The surface that this 83-residue minibinder covered on YjbQ, a Bacillota protein of the UPF0047 family annotated as a thiamine phosphate synthase, consisted mostly of loops. They presented a mix of nonpolar side chains, charges and exposed backbone.

Target sequence: MIKINYIELETRYPKIYFFNITDEIKARIAESGISNGTVTVQSLHTTCAIFFEEYVHDEDPNGTDYLQLDLNRCLRKIFPDEVAFNDNYYYPGPKHMNREGRPHFDFQGISLNGPAHLKSTMIGASQTFVIDQGVLQSGPFGSIWFVDFDTTRPRKRKCVLCINGE

Starting binder: KDWGLSLREAIELLAFEIFRQYYYGGVPRIMRKLLKFAREEGVSDEETIEIFRDFAEKFKKENPDFPEAYEVFKEFVEFVKKN

This is the structural model for those sequences.
């Protein structure tokens, strides 16, 4: 049996949004009637990622968990957030900037979200978790996170859940 | 990288990078880059501050989740005074 669900999320810039979607996933597993199998959680956006990590309770003034702040801090050492006036990235190029039907402009038509793309690529867009006797196998400390790294525009985001089992 | 921006637009781009990274660090280095660029292009510090202020007002209006726009502007003014 396969059950497909969507989770919709809304972001605002310039913040990075770390959504703990564990409870939504648990609710969809319970609604599915599937007791044993897997849930695949997949981002539908190239600047968003899915990962498994502990919620560590201490938060910055914006409500971002300290461990998630540290994740981005470390990723910034690999994928610097600065795009302008440096040699960090080839993207965006002129063909991308002039492509007909492009859905958004970050700054006067310049796409400044390259670091968000690369951070998301490094983490991954799709993660699979085990369901055993109706229980999401996240262990005593695990949460499932959807992160939006794009600090350049407000967005409506979507991820898909595929619950497969019996 | 030259995206065909006017001088004002280039300064605004660097301001945009400051605002979108404000919560995540590295802001003083970008402020230095902005100020150096503006001075090298012959923009007075007074005019640079004015461009930054106008951008901060626009940014605050467009971004309700970023209430610190005035604080970022004040930090930039202090940075200019010290540098």
């Amino acid at each position: 049996m396969i059950k497909i669900n969507y989770i919709e999320l809304e972001t605002r810039y310039p913040k990075i949004y770390f959504f703990n979607i564990t409870d939504e996933i648990k609710a969809r597993i319970a609604e599915s009637g599937i007791s044993n199998g897997t849930v695949t959680v997949q981002s539908l956006h190239t600047t968003c990622a899915i990962f498994f990590e502990e919620y560590v309770h201490d938060e910055d003034p914006n409500g971002t968990d300290y461990l998630q702040l540290d994740l981005n801090r470390c990723l910034r050492k690999i994928f610097p957030d600065e795009v302008a006036f440096n040699d960090n990235y080839y993207y965006p190029g002129p063909k991308h900037m002039n492509r007909e039907g492009r859905p958004h402009f970050d700054f006067q038509g310049i796409s400044l979200n390259g670091p968000a793309h690369l951070k998301s690529t490094m983490i991954g867009a799709s993660q699979t978790f085990v369901i055993d006797q109706g229980v999401l196998q996240s262990g005593p400390f695990g949460s499932i996170w959807f992160v939006d790294f794009d600090t350049t525009r407000p967005r409506k985001r979507k991820c898909v859940l595929c619950i497969n089992g019996e | 990288k030259d995206w065909g921006l006017s001088l004002r637009e280039a300064i605004e781009l660097l301001a945009f990078e400051i605002f979108r990274q404000y919560y995540y660090g590295g802001v003083p280095r970008i402020m230095r880059k902005l100020l150096k660029f503006a001075r090298e292009e012959g923009v007075s510090d007074e005019e640079t501050i004015e461009i930054f202020r106008d951008f901060a007002e626009k940014f605050k209006k467009e971004n309700p989740d970023f209430p610190e726009a005035y604080e970022v502007f004040k930090e930039f003014v202090e940075f200019v005074k010290k540098n």

All structures and outcomes were computed, not measured, with each effect inferred by comparing predicted interfaces. Each variant was made from the reference, the best design up to that point, and its edits were kept only if it surpassed that design.

## Variant 1

In predicted binding, Trp3Tyr, Arg20Asn and Phe59Tyr together improved on the starting design. Binder loop position 3 traded target Ala84 and Pro92 for Phe85 and Met97. In the binder's first helix, Asn20 lost arginine's bond to target Asp81 but lay against Thr152, while binder Tyr59 kept only target Pro14. No single edit could be credited, and all three entered the reference.

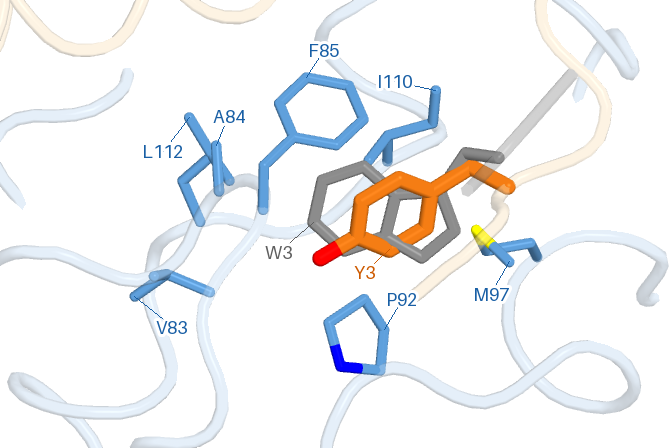
Trp3Tyr, with the old side chain gray and the new one orange, beside target Ala84, Phe85, Pro92 and Met97 in blue. The close-ups each come from a single predicted structure, whose polar contacts are dashed; some don't hold up in repeat predictions, and the text doesn't count them.

## Variant 2

With Leu13Tyr, Tyr23Trp and Glu62Ser, recognition was predicted to deteriorate sharply. Binder Leu13, in the first helix, had nestled among target Ala84, Phe85, Ile110 and Leu112. Tyrosine added a hydrogen bond to target Ser111 but lost Ile110, and may have been too large or polar there. Binder Trp23 and Ser62 also changed partners, leaving the cause uncertain.

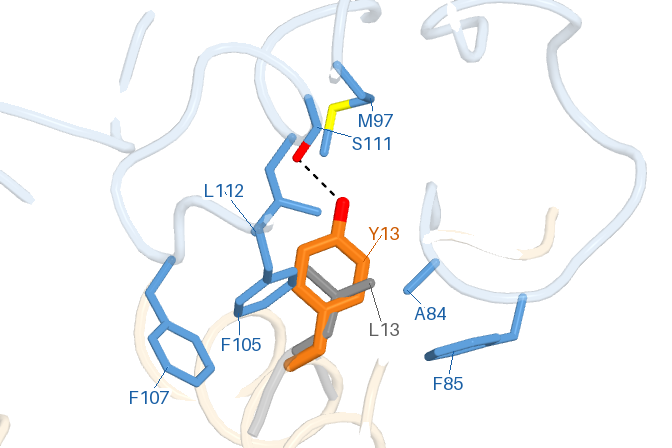
Leu13Tyr among target Ala84, Phe85, Ser111 and Leu112.

## Variant 3

The computed outcome of Tyr3Lys, Glu17Arg and Lys33Glu was a large loss of binding. The binder could not be placed reliably, so its new contacts were unknown. Its Glu17 had hydrogen-bonded to the target backbone at Val83 and Ala84, and its Lys33 at Ala84. Reversing both charges while removing an aromatic ring plausibly undid that attachment.

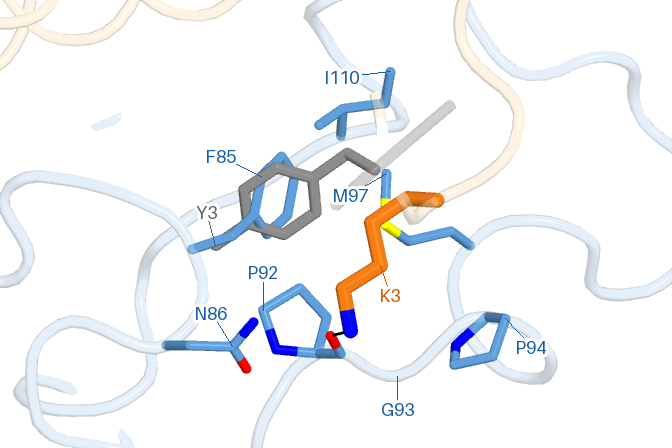
Tyr3Lys with target Phe85, Met97 and Ile110.

## Variant 4

The Phe16Val and Phe66Leu variant was predicted to be strongly affinity-lowering. No dependable arrangement of the complex emerged. Binder Phe16 had reached from the first helix to target Phe107, Leu112 and Thr152, a span probably beyond valine, although removing the binder loop's ring from target Tyr13 may also have mattered.

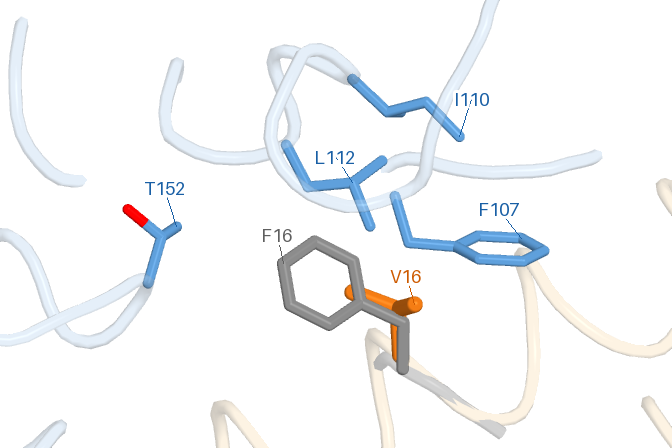
Phe16Val with target Phe107, Leu112 and Thr152.

## Variant 5

Phe16Leu, Tyr23His and Pro67Lys gave a binder expected to be looser than the reference. Leucine kept target Phe107 and Leu112 but missed Thr152. Histidine gave up most of tyrosine's packing against target Tyr13, Lys15 and Asn62, and binder position 67 had no stable partner either way. Smaller side chains seemed to leave the surface less well covered.

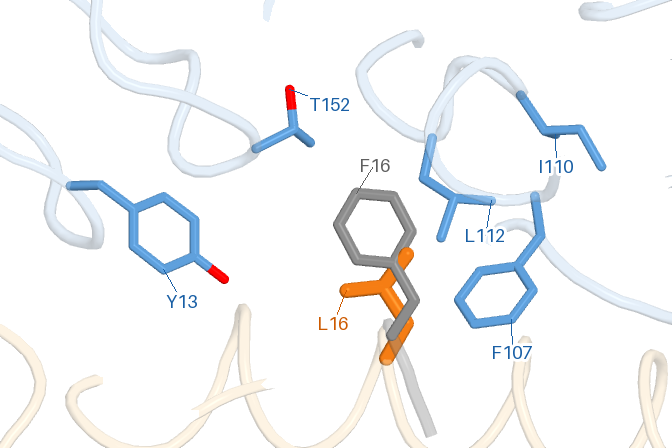
Phe16Leu near target Phe107, Leu112 and Thr152.

## Variant 6

For modelled binding, Lys1Glu, Ala10Val and Asp65Glu were a long step backward. The binder's first residue lost its hydrogen bond to the backbone of target Tyr89, and its loop position 65 moved from target Tyr13 to Arg12. Binder Val10 still met target Phe85, though its added bulk might have nudged the helix, since contacts elsewhere also disappeared.

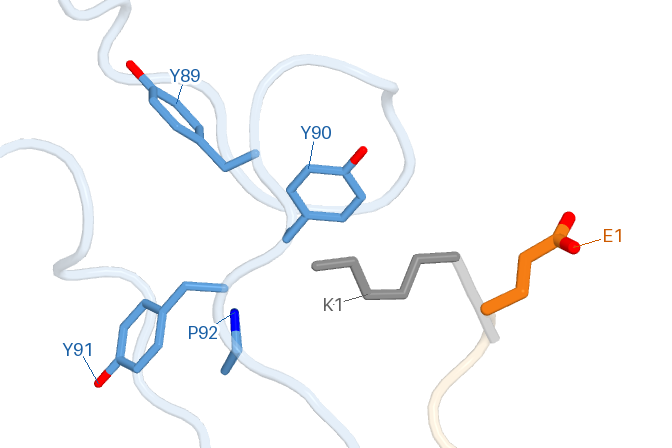
Lys1Glu beside target Tyr89, Tyr90, Tyr91 and Pro92.

## Variant 7

With Gly4Pro and Glu9Phe, predicted recognition fell steeply. The new ring on the first helix reached target Phe107 and Ile110 in place of Phe105, while binder Leu5 lost its own hold on Ile110. The ring may have displaced that leucine, or proline may have restricted a loop that needed glycine's flexibility.

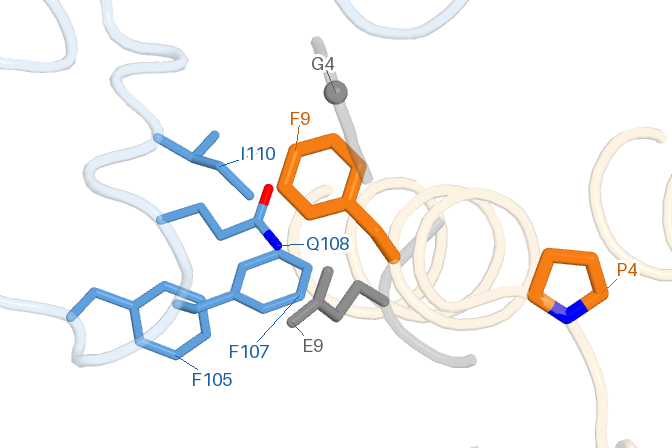
Glu9Phe and Gly4Pro with target Phe105, Phe107 and Ile110.

## Variant 8

Glu17Asp, Tyr23Val and Ile30Leu resulted in a predicted loss of binding. Aspartate preserved the backbone bonds to target Val83 and Ala84, with its charge close to Glu82. Valine only grazed target Asn62, while leucine in the second helix still rested on target Glu82. Lost aromatic packing and charge repulsion were both plausible causes.

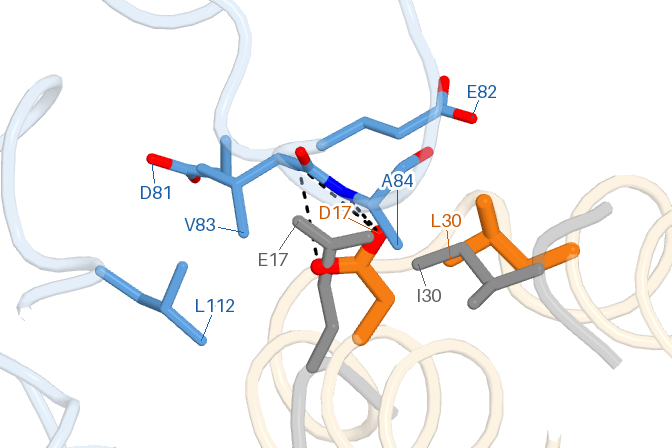
Glu17Asp and Ile30Leu near target Glu82, Val83 and Ala84.

## Variant 9

The combination of Tyr3Trp, Leu14His and Asp65Gly was computed to lower affinity. Tryptophan spread more widely and bonded to the backbone of target Pro92, but left Phe85. Histidine put a polar ring against that same target phenylalanine, and glycine gave up target Tyr13. Broader contact at one position apparently could not offset the rest.

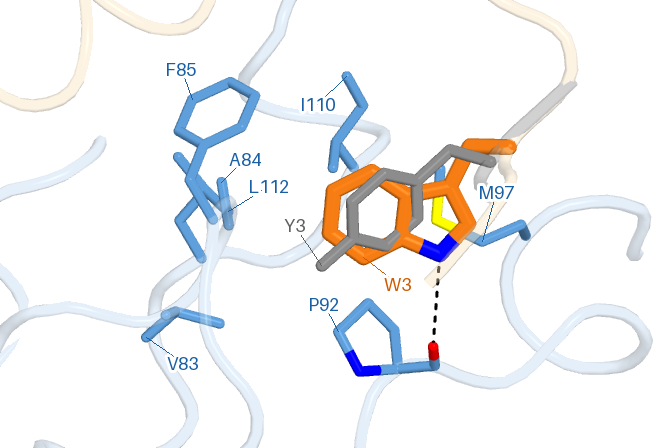
Tyr3Trp among target Phe85, Pro92, Met97 and Ile110.

## Variant 10

Phe16Tyr, Gln21Leu and Asn63Phe produced a binder predicted to be tighter than the reference. Binder Tyr16 kept target Phe107 and Leu112 and added a hydrogen bond to the Thr152 backbone. Binder loop position 63, previously against target Pro14 alone, now also covered Arg12, Tyr13 and Thr152 through Pro154. These gains presumably outweighed the hydrogen bonds to target Arg76 and Asp81 that leucine could not make. All three edits were carried forward.

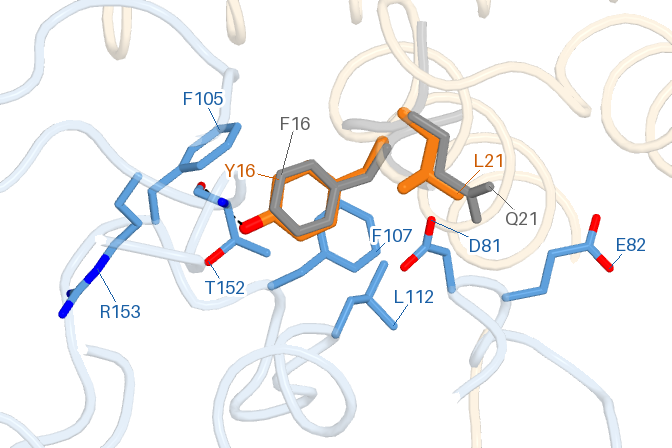
Phe16Tyr and Gln21Leu with target Asp81, Phe107, Leu112 and Thr152.

## Variant 11

In predicted binding, Leu5Ile, Glu17Lys and Asp65Gly fell far behind the reference. The binder shifted on the target, losing glutamate's bonds to the Val83 and Ala84 backbone and aspartate's salt bridge to target Arg12. Isoleucine only brushed target Ile110. A lysine side chain cannot accept hydrogen bonds as a carboxylate does, which suggested, as in variant 3, that binder position 17 needed an acceptor.

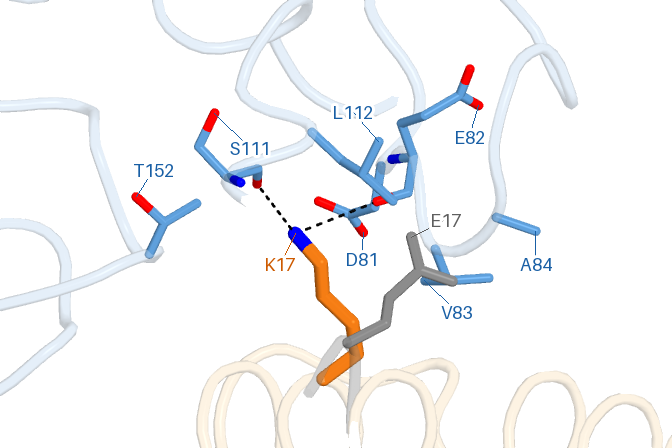
Glu17Lys beside target Glu82, Val83 and Ala84.

## Variant 12

With Asn20His, Lys58Leu and Phe63Asn, recognition was expected to continue essentially unaltered. Binder position 63 lost nearly all its packing, while histidine gained target Leu112 and another hydrogen bond to Thr151. Binder position 58 contributed little contact in either form. Gain and loss may have cancelled, and the reference was retained.

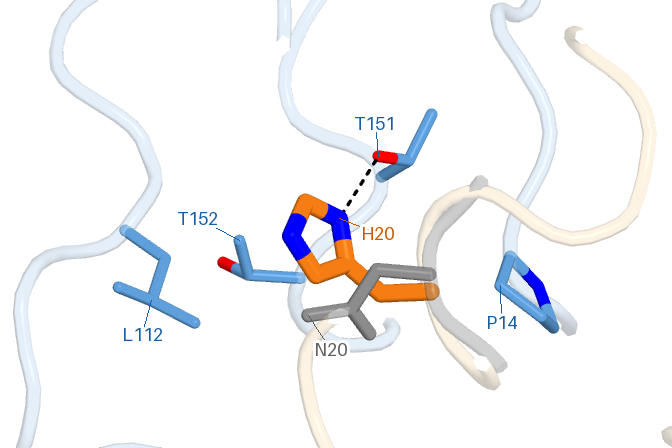
Asn20His near target Leu112, Thr151 and Thr152.

## Variant 13

The modelled outcome of Glu9Pro and Tyr24Gln was a gain in binding. Proline made little contact, and glutamine stayed against target Ile16 but lost the bond to its backbone, so direct contacts did not explain the result. Proline may have suited the start of the first helix. Elsewhere, binder Lys1 and Gly25 gained backbone bonds to target Asn86 and Arg76, respectively. Both edits joined the reference.

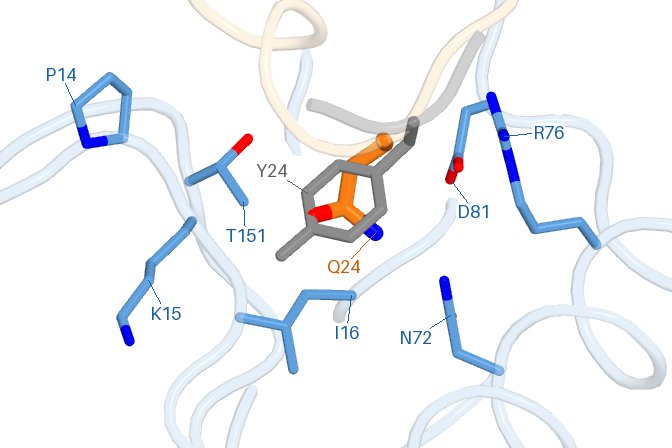
Tyr24Gln with target Lys15, Ile16 and Arg76.

## Variant 14

The Leu14Val, Phe19Val and Leu21Ile variant was predicted to lower affinity greatly. Binder Val14 still touched target Phe85 and binder Val19 reached target Tyr13, but isoleucine scarcely met target Asp81, and binder Tyr3 lost target Val83 through Phe85. Three beta-branched residues, which favor helices less than leucine does, may have distorted the first helix.

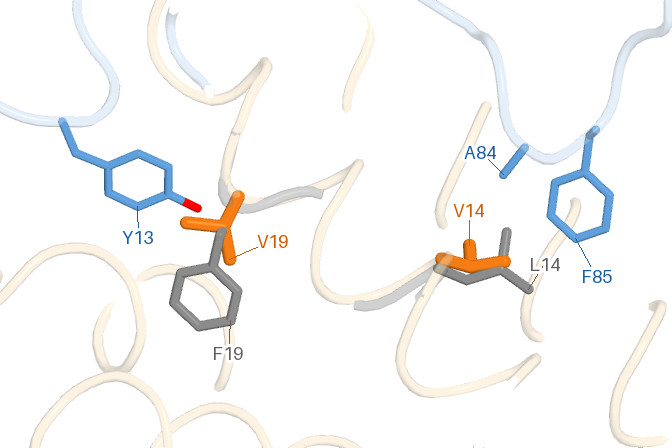
Leu14Val and Phe19Val with target Tyr13, Ala84 and Phe85.

## Variant 15

Asn20Ser, Lys33Ile and Phe63Leu left the binder looser than the reference in the prediction. Serine reproduced asparagine's contacts. Isoleucine, however, forfeited the salt bridge to target Glu82 and the bond to Ala84, and leucine retained only target Pro154. Unlike in variant 12, binder position 20 offered nothing new in compensation.

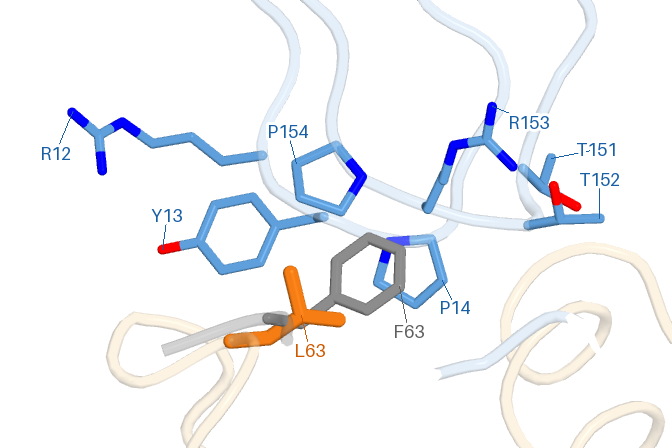
Phe63Leu among target Arg12, Tyr13, Pro14 and Pro154.

## Variant 16

For computed binding, Glu12Val and Leu14Ile were a step backward. The two positions still lay against target Phe107 and Phe85, respectively, so contacts did not account for the decline. Beta-branching within the first helix was again a possible cost.

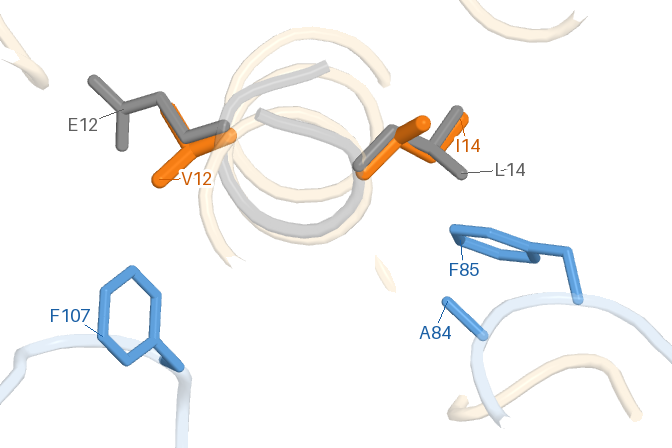
Leu14Ile and Glu12Val beside target Ala84, Phe85 and Phe107.

## Variant 17

With Leu5Gly, Glu62Lys and Phe63Arg, recognition was predicted to worsen greatly. Glycine abandoned target Ile110, and lysine left target Phe105. Arginine bonded to the target backbone at Thr151 and Arg153 but no longer covered Arg12 and Tyr13. New polar bonds seemingly did not repay the lost packing, and binder Lys1 lost backbone bonds too.

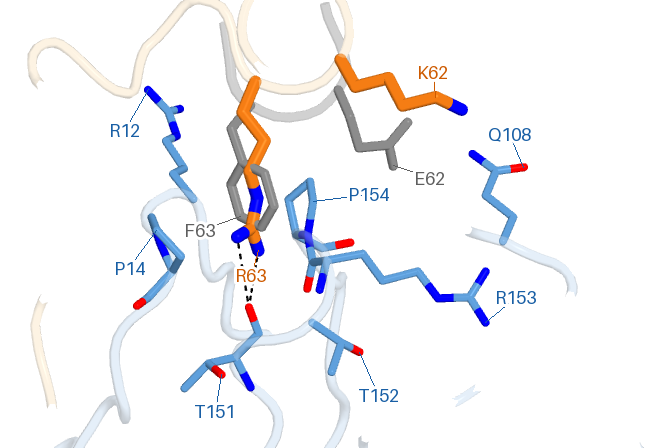
Phe63Arg and Glu62Lys near target Arg12, Pro14, Thr151 and Arg153.

## The resulting design

Variant 13 was the best overall, with a confidently modelled interface and predicted binding far better than at the start. It carried Trp3Tyr, Glu9Pro, Phe16Tyr, Arg20Asn, Gln21Leu, Tyr24Gln, Phe59Tyr and Asn63Phe.

Final binder: KDYGLSLRPAIELLAYEIFNLYYQGGVPRIMRKLLKFAREEGVSDEETIEIFRDFAEKYKKEFPDFPEAYEVFKEFVEFVKKN

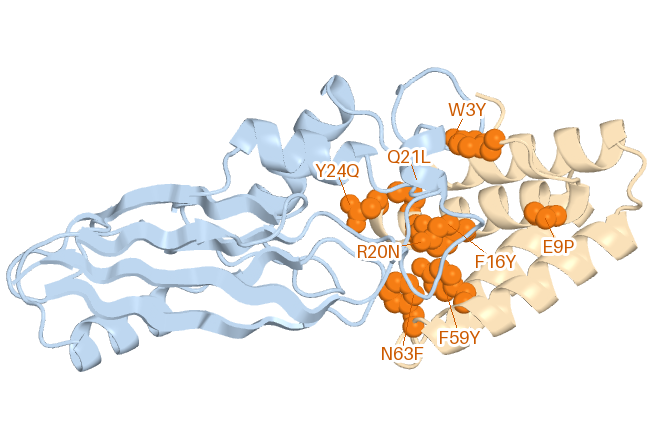
The final complex, with the target pale blue, the binder pale orange and side chains that differ from the start as orange spheres.

The predictions favored a first helix with a nonpolar face, setting binder Ala10, Leu13 and Leu14 around target Phe85, flanked by binder Tyr3 and Leu5 on target Ile110. They favored an aromatic ring at binder position 16 against target Phe107 and Leu112, and tyrosine at binder position 23 beside target Lys15 and Asn62. Polar anchoring came from binder Glu17 on the target's Val83 and Ala84 backbone, with binder Arg29 and Lys33 pairing with target Glu82. Binder Phe63 bridged the target loops around Pro14 and Pro154, although it was dispensable in a variant carrying binder His20.

Designs fared worse in the predictions when they included a positive charge at binder position 17, smaller side chains at 16 or 23, or added beta-branching in the first helix. Because the edits always came in groups, each of these preferences remained an inference.